The target is glutathione S-transferase.

Target sequence: MNLPILYSFRRCPYAMRARMSIVRSGFQVEHREVILRDRPAHMMEISPKGTVPVLLLSDGTVIEESLEIMEHVLPWDLMQYEEEWVRRNDVEFKFHLDRYKYPNRYDDIDELEHRAAACKFIESLEREIPDGNLSDAIFPFVRQFANHNREWFDGQNWPNVHQWLAANLESEEFSECMSKHKQWVPDY

Starting minibinder: MLTEEQKEIIILGAEYIAEYGKGKITEKIIKEFLSAMEAGYYVDENSPEQQESFKLLVSIFLN

The two are predicted to dock like this:
Amino acid sequence: MNLPILYSFRRCPYAMRARMSIVRSGFQVEHREVILRDRPAHMMEISPKGTVPVLLLSDGTVIEESLEIMEHVLPWDLMQYEEEWVRRNDVEFKFHLDRYKYPNRYDDIDELEHRAAACKFIESLEREIPDGNLSDAIFPFVRQFANHNREWFDGQNWPNVHQWLAANLESEEFSECMSKHKQWVPDY
Amino acid sequence: MLTEEQKEIIILGAEYIAEYGKGKITEKIIKEFLSAMEAGYYVDENSPEQQESFKLLVSIFLN
């Protein structure tokens, strides 16, 4: 049987959370790096919405949601309070993060109002640092927030978030998660 | 001489500016492009490559 196939884009935070779980679990995949402007035909055939990550199992099952990939490779007994943290991250924080990072993609927005709104989520994390699978699900998005203006972020009085983010960035799992892969091309 | 990756960054940058620049070319839109997923295959955020790419794109598009 062929290995499961993971279509992934290195800097996509949804793909990163899935790759963290794959690394931690030891689940073996054939990694297929995607350039988003040049999505492979096979990826589009199995997952028409065209987003990453996509996991194609050996039996032909397609898993298109990053949290479902995480649960598949490293079983996660997700508590209801963790569902709320994930919702806040994926819906509310992500909404403000996009408008903070990419203001030119939106009409009539103030990127710094979105930064301030995103800070509410970071302040919640400062009071209650996630661990385990919840940490893997959230930290890729906080990493993007931090990286957009690293000097400003590092200057904020969030000592627990700073420590948590640094620990993740320095981990062997994150280093493996961020391994570079050439764009996958089919054999012709 | 420009490397193949530098040529790709220039092309992608021009496309991003055409799509999102609203008729303007600024350092701000260049920085936004270099943080975008479109550039992400070629350059990491907060890397020497990102700084070098910024200088290159400013030189090409602004002077």

Every structure and outcome here comes from a computational model, so the effects are plausible predictions that no experiment has checked.

The first variant makes the binder edits Ile17Phe and Met37Asp. Ile17 has no steady contact with the target, while Met37 packs against the target's Phe9, Cys12 and Leu36. With both applied, contact with the target should strengthen, so this becomes the incumbent, the best design so far and the base for further edits. Asp37 keeps Phe9 and Leu36 but loses Cys12, Phe17 stays off the interface, and the backbone of binder Leu34 gains a hydrogen bond to target Arg11. An acid may suit this arginine-rich area, though neither edit can be credited alone.

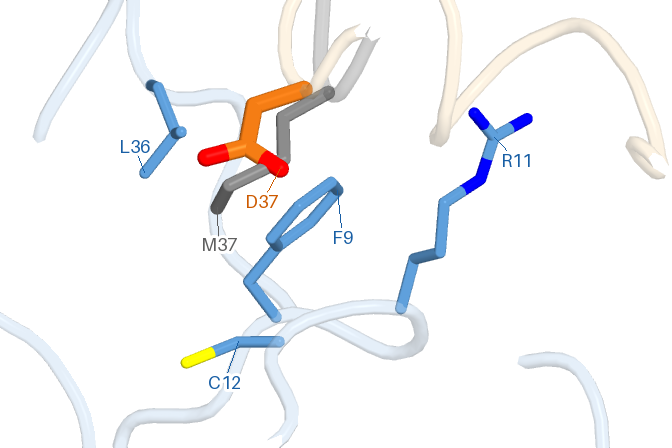
Met37Asp beside target Phe9, Arg11, Cys12 and Leu36, with the old side chain gray, the new one orange and the target's residues blue. Each close-up shows one of several predicted models, with close polar atoms joined by dashes; the text follows the consensus of the predictions, so the two can differ.

Next come Leu34Glu, Tyr42Ser and Glu45Asp. Leu34 makes that new backbone bond, Tyr42 grazes target Ile35, and Glu45 forms salt bridges with target Arg11 and Arg143. The edits leave the binder's predicted hold far looser than the incumbent's. The model cannot place this variant with confidence. Aspartate may be too short to reach the arginines, or losing two large side chains at 34 and 42 may unsettle the fold.

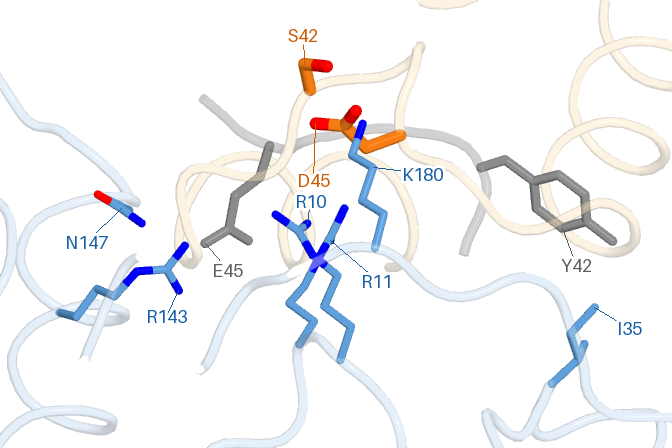
Glu45Asp and Tyr42Ser, overlaid on the incumbent's pose, near target Arg10, Arg11, Ile35 and Arg143.

Leu12Ile and Ile29Leu exchange one isomer for another where Leu12 rests on target Arg37 and Ile29 on target Asn104. This variant is predicted to bind more strongly and becomes the incumbent. Both new residues keep the same partners, and binder Lys22 picks up a salt bridge with target Asp107 that the starting design also had. The altered branching may seat the first two helices a little differently.

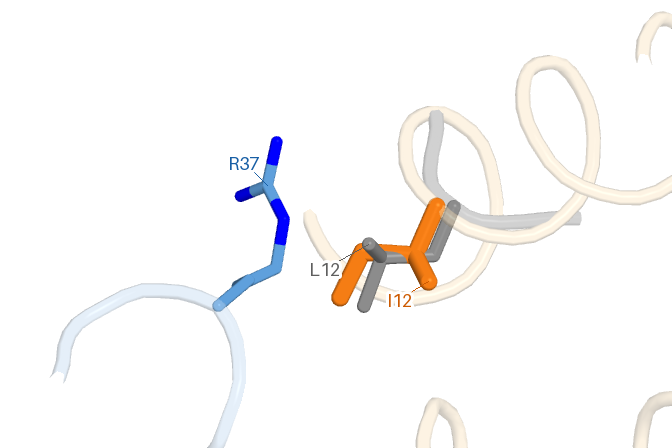
Leu12Ile next to target Arg37.

The following variant pairs Ser35Ala with Glu49Gln. Ser35 hydrogen-bonds through its backbone to target Arg11 and Tyr102, and Glu49 has no lasting target contact. When these edits are applied, contact should weaken sharply. Yet Ala35 keeps the backbone bonds, Gln49 stays clear of the target, and binder Glu45 even gains a salt bridge with target Arg143. The contacts do not explain the drop.

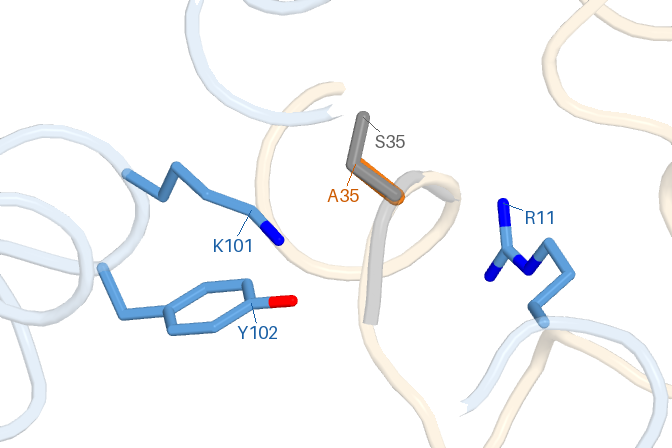
Ser35Ala with target Arg11, Lys101 and Tyr102.

Ile12Leu restores the original residue against target Arg37, and Glu45Ala replaces a side chain that lies on target Arg11 and pairs with target Lys101. Together they leave the modelled hold much looser. Leu12 still packs on Arg37, but Ala45 only brushes Arg11, and binder Tyr41 loses its packing on target Lys182. Alanine has neither the reach nor the charge of glutamate, making it the likelier culprit.

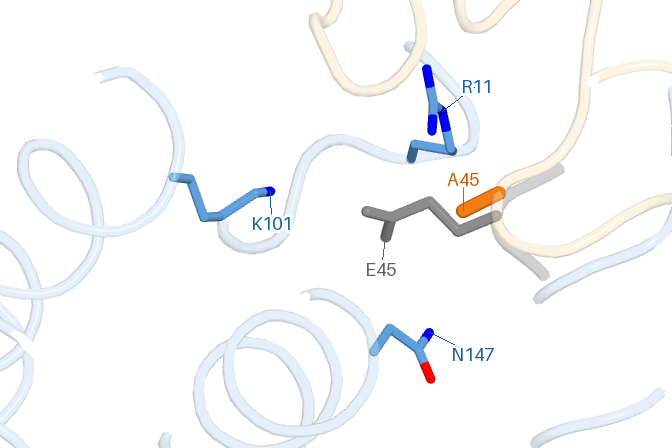
Glu45Ala with target Arg11, Lys101 and Asn147.

Gly40Tyr adds a ring where glycine skims target Phe9 and Arg11, while Asp44Glu lengthens an acid paired with target Arg10. In the model, this variant seems to bind less strongly than the incumbent. Tyr40 packs on Phe9 and Arg11 and hydrogen-bonds to Arg10, and binder Asp37 gains a bridge to Arg11, but Glu44 finds no steady partner. Binder Glu8, Ser35 and Tyr41 lose contacts with target Arg37, Tyr102 and Lys182, respectively. The ring may win its local contacts by nudging the rest of the binder out of place.

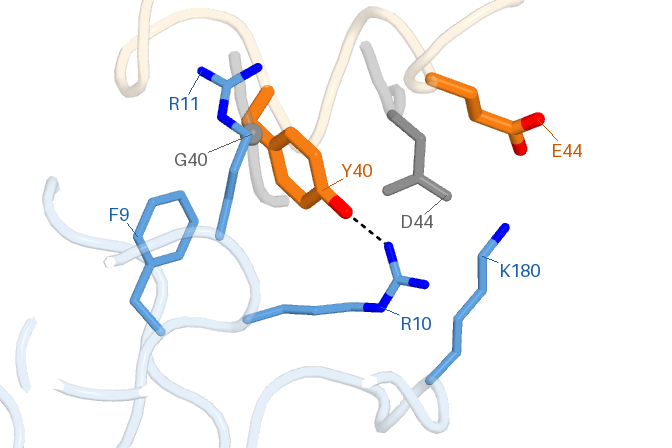
Gly40Tyr and Asp44Glu near target Phe9, Arg10, Arg11 and Lys180.

Tyr20His and Ala36Trp follow. Tyr20 lies against target Asn104 and Arg105, and Ala36 lightly touches target Arg11, Tyr102 and Arg105. With these edits, contact should weaken greatly. His20 keeps its partners, Trp36 packs on Tyr102 and Arg105 and bonds to Arg11 through its backbone, and binder Asp37 gains contacts with target Arg11, Lys101 and Gln144. However, binder Ser35 loses its bond to Tyr102, Glu38 its bridge to Arg105, and Glu45 its bridge to Lys101. The bulky indole plausibly crowds out a better arrangement.

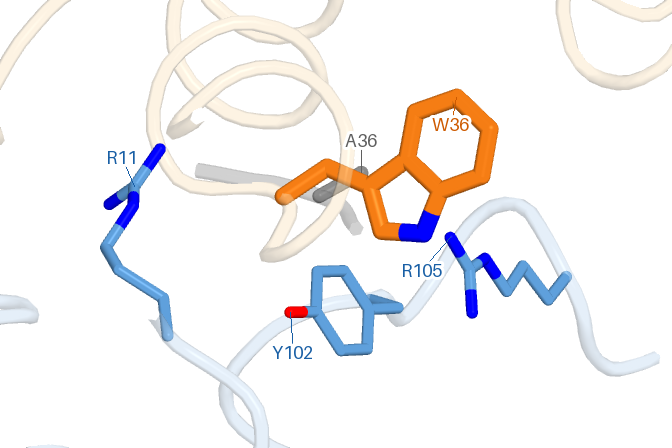
Ala36Trp among target Arg11, Tyr102 and Arg105.

Ile12Leu returns, now with Tyr16Arg. Ile12 sits on target Arg37, and Tyr16 hydrogen-bonds to target Arg105. The pair leaves the expected hold far looser, with no reliable binding pose. Since earlier designs dock with Leu12, suspicion falls on Arg16, which would bring a positive charge up to Arg105.

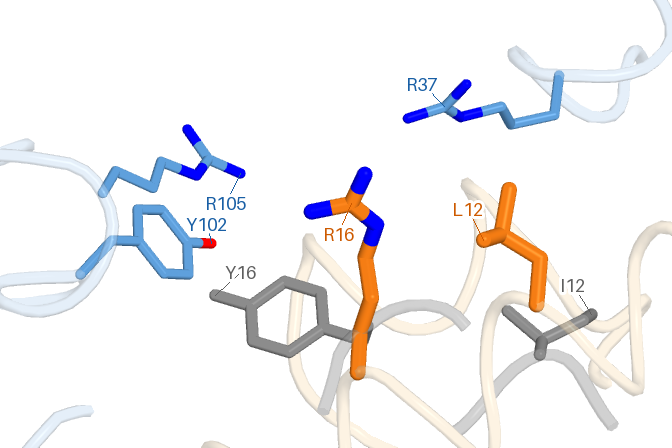
Tyr16Arg and Ile12Leu with target Arg37, Tyr102 and Arg105.

Met1Ser, Val43Ser and Ser53Phe come together. Of the old residues, only Val43 engages the target steadily, through a backbone hydrogen bond to Arg11. It seems from the prediction that this variant binds more strongly, and it takes over as incumbent. Ser43 merely grazes Arg11, Ser1 and Phe53 make no steady target contact, and binder Glu45 loses its bridge to target Lys101. These contacts cannot account for the gain, which might arise within the binder's own fold.

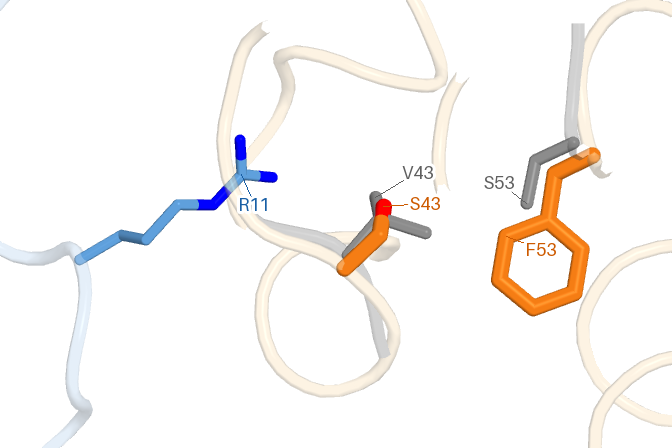
Val43Ser and Ser53Phe, with target Arg11.

Tyr41Phe and Tyr42Lys alter neighbors in the third helix. Tyr41 packs on target Glu33, Ile35, Lys182 and Gln183 and hydrogen-bonds to the backbone of Gln183, while Tyr42 just brushes Ile35. Once both are applied, contact should weaken. Phe41 is left with a backbone bond to target Arg11, and Lys42 reaches target Arg10, Glu33 and His181. Binder Asp44 switches from target Arg10 to Arg143, and Glu38 gains a backbone bond to target Arg37, but binder Glu15 loses Arg37 and Leu34 loses Arg11. This suggests that the helix shifts into a poorer position.

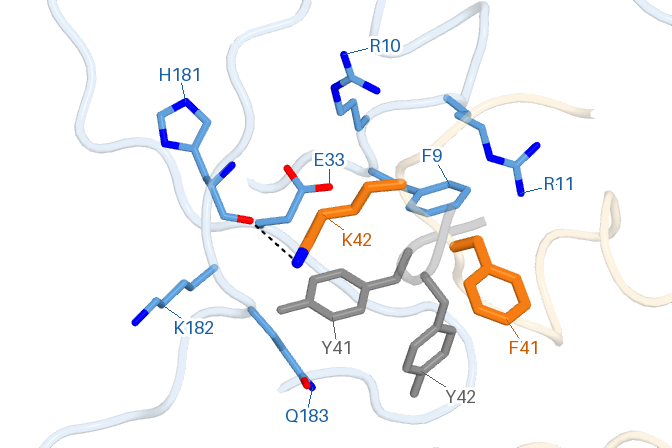
Tyr41Phe and Tyr42Lys near target Arg10, Arg11, Glu33, His181 and Gln183.

Tyr41Phe is tried again with Glu38Ser, which replaces the binder's salt-bridge partner for target Arg105. The edits leave the predicted hold looser than the incumbent's. Phe41 still packs on target Glu33, Ile35 and Gln183, but loses Lys182 and has no hydroxyl for the hydrogen bond. Ser38 only skims target Arg37. Each edit removes a polar link, and both losses may matter.

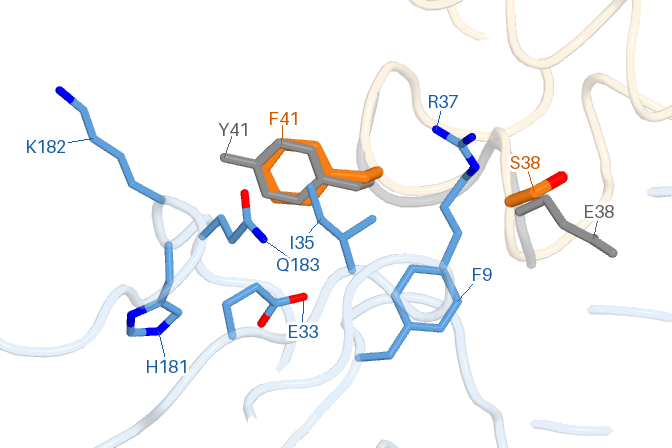
Tyr41Phe and Glu38Ser with target Glu33, Ile35, Arg37, Lys182 and Gln183.

The next variant combines Lys22His, Glu32Arg and Asp44Glu. Lys22 bonds to the backbone of target Tyr106 and pairs with target Asp107. Glu32 packs on target Tyr102 and Asn104, hydrogen-bonding to Asn104's backbone and side chain, and Asp44 pairs with target Arg10. This variant appears to bind far less strongly in the model, which finds no convincing placement for it. Reversing the charge at 32, close to target Arg105, could be costly, but the other edits also put salt bridges at risk.

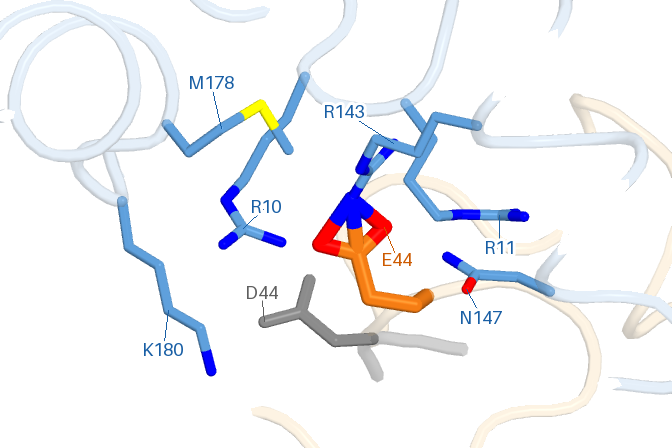
Asp44Glu near target Arg10, Arg11, Arg143 and Lys180.

Glu15Tyr, Tyr41Thr and Glu45Thr are spread across the interface. Glu15 pairs with target Arg37, Tyr41 covers the patch around target Ile35 and Gln183, and Glu45 pairs with target Arg11 while resting on Asn147. When all three are applied, contact should weaken markedly. Tyr15 and Thr41 have no steady partners, and Thr45 only grazes Asn147. Neutral replacements cannot form the salt bridges, and threonine is probably too small to stand in for the ring.

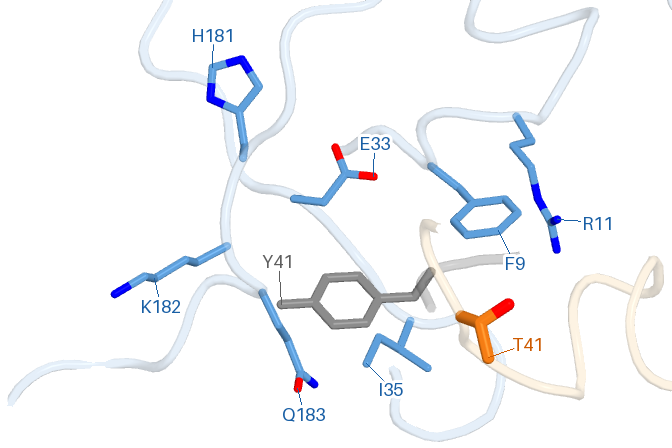
Tyr41Thr near target Glu33, Ile35, Lys182 and Gln183.

Tyr16Phe, Glu32Gln and Asp44Ile change the residues that bond to target Arg105, Asn104 and Arg10, respectively. They leave the computed hold far looser, and the binder has no dependable pose. The first two edits nearly preserve shape, but the set removes a hydroxyl and two negative charges, which this basic surface probably favors.

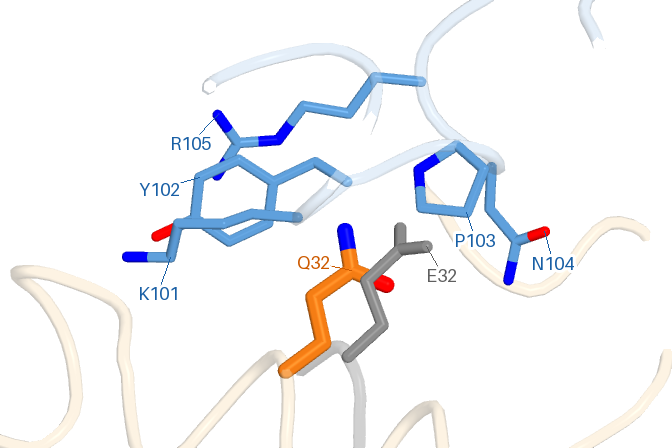
Glu32Gln with target Tyr102, Asn104 and Arg105.

Glu32Leu, Ala36Val and Asp37Leu make the middle of the binder more hydrophobic. Glu32 bonds to target Asn104, Ala36's backbone bonds to target Arg11, and Asp37 rests on target Phe9 and Leu36. Predicted binding is much weaker than the incumbent's, and the model settles on no clear arrangement. Leucine cannot supply Glu32's side-chain hydrogen bonds, and branched valine may fit poorly in the loop.

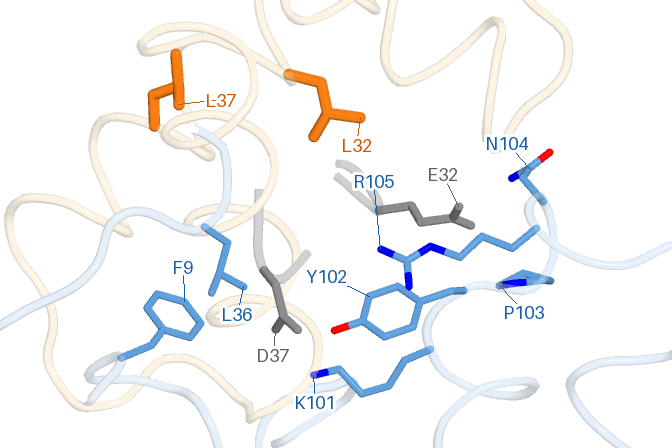
Glu32Leu and Asp37Leu, overlaid on the incumbent's pose, near target Phe9, Leu36, Tyr102 and Asn104.

Glu32Leu also appears with Gly40Trp, again replacing the partner of target Asn104 and this time enlarging the glycine that skims target Phe9 and Arg11. Contact should weaken severely, and the variant cannot be confidently docked. Every replacement of Glu32 has ended this way, which points to its carboxylate, although it is never edited alone and Trp40 could simply be too large.

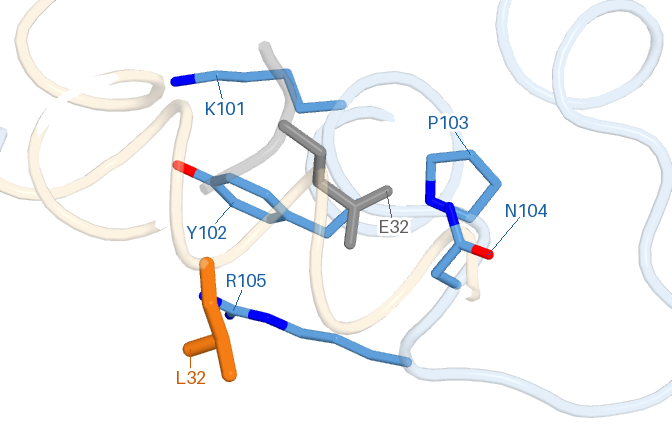
Glu32Leu, overlaid on the incumbent's pose, beside target Tyr102, Asn104 and Arg105.

Leu34Trp and Ser43Gln enlarge two residues near target Arg11, which Leu34 bonds to through its backbone and Ser43 touches lightly. The edits leave the predicted hold far looser. Both new residues only brush Arg11, and binder Glu45 and Asn46 lose their contacts with target Asn147. The added bulk may displace the loop that carries them.

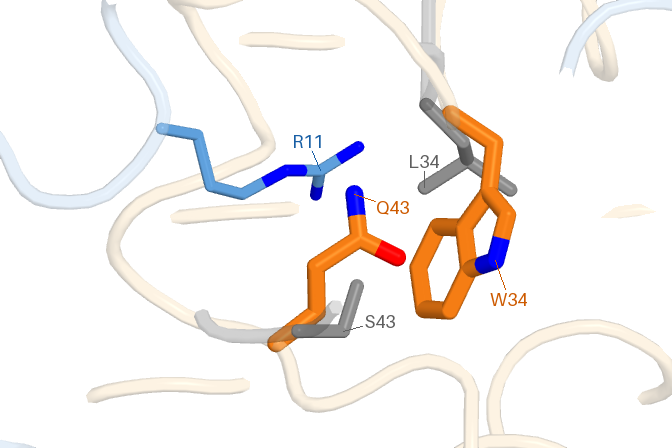
Ser43Gln and Leu34Trp around target Arg11.

The best design is therefore the incumbent carrying Met1Ser, Leu12Ile, Ile17Phe, Ile29Leu, Met37Asp, Val43Ser and Ser53Phe. It is predicted to bind far better than the start, with a confidently modelled interface.

Final sequence: SLTEEQKEIIIIGAEYFAEYGKGKITEKLIKEFLSADEAGYYSDENSPEQQEFFKLLVSIFLN

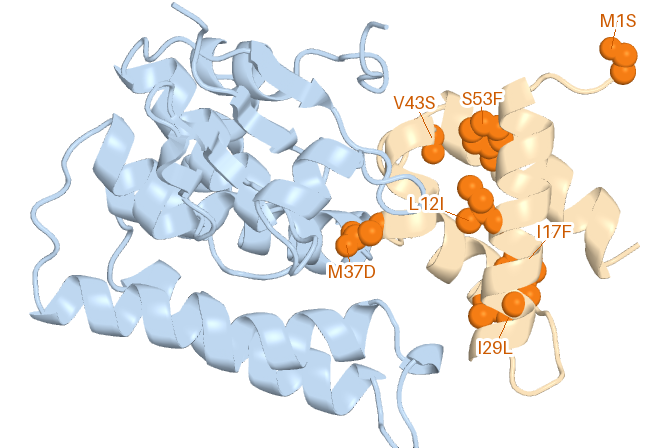
The final complex, with the target pale blue, the binder pale orange and side chains that differ from the start as orange spheres.

For this target, the predictions favor a binder that meets its basic residues with well-placed acids: Glu15 for target Arg37, Glu38 for Arg105, Asp44 for Arg10 and Glu45 for Arg11. Length appears to matter along with charge, since variants swapping aspartate and glutamate at 44 or 45 fare worse. Binder Glu32 bonding to target Asn104 looks especially worth keeping, and binder Lys22 and Lys28 answer the target's acidic Asp107 and Glu111.

The model also prefers tyrosines at binder positions 16 and 20, against target Arg105, and at 41, where the ring packs around target Ile35 and the hydroxyl reaches the backbone of Gln183. Binder Ile12 and Leu29 supply modest packing, and Asp37 is accommodated beside target Phe9 and Leu36. The backbone of binder residues 34 to 36 bonds to target Arg11 and Tyr102, and probably needs to stay close.

The predictions argue against bulky rings at binder positions 34, 36 and 40, positive charge at 16 or 32, and neutralizing the interface acids, even when a variant gains contacts elsewhere. Because edits always come in groups, these preferences for individual positions remain inferences.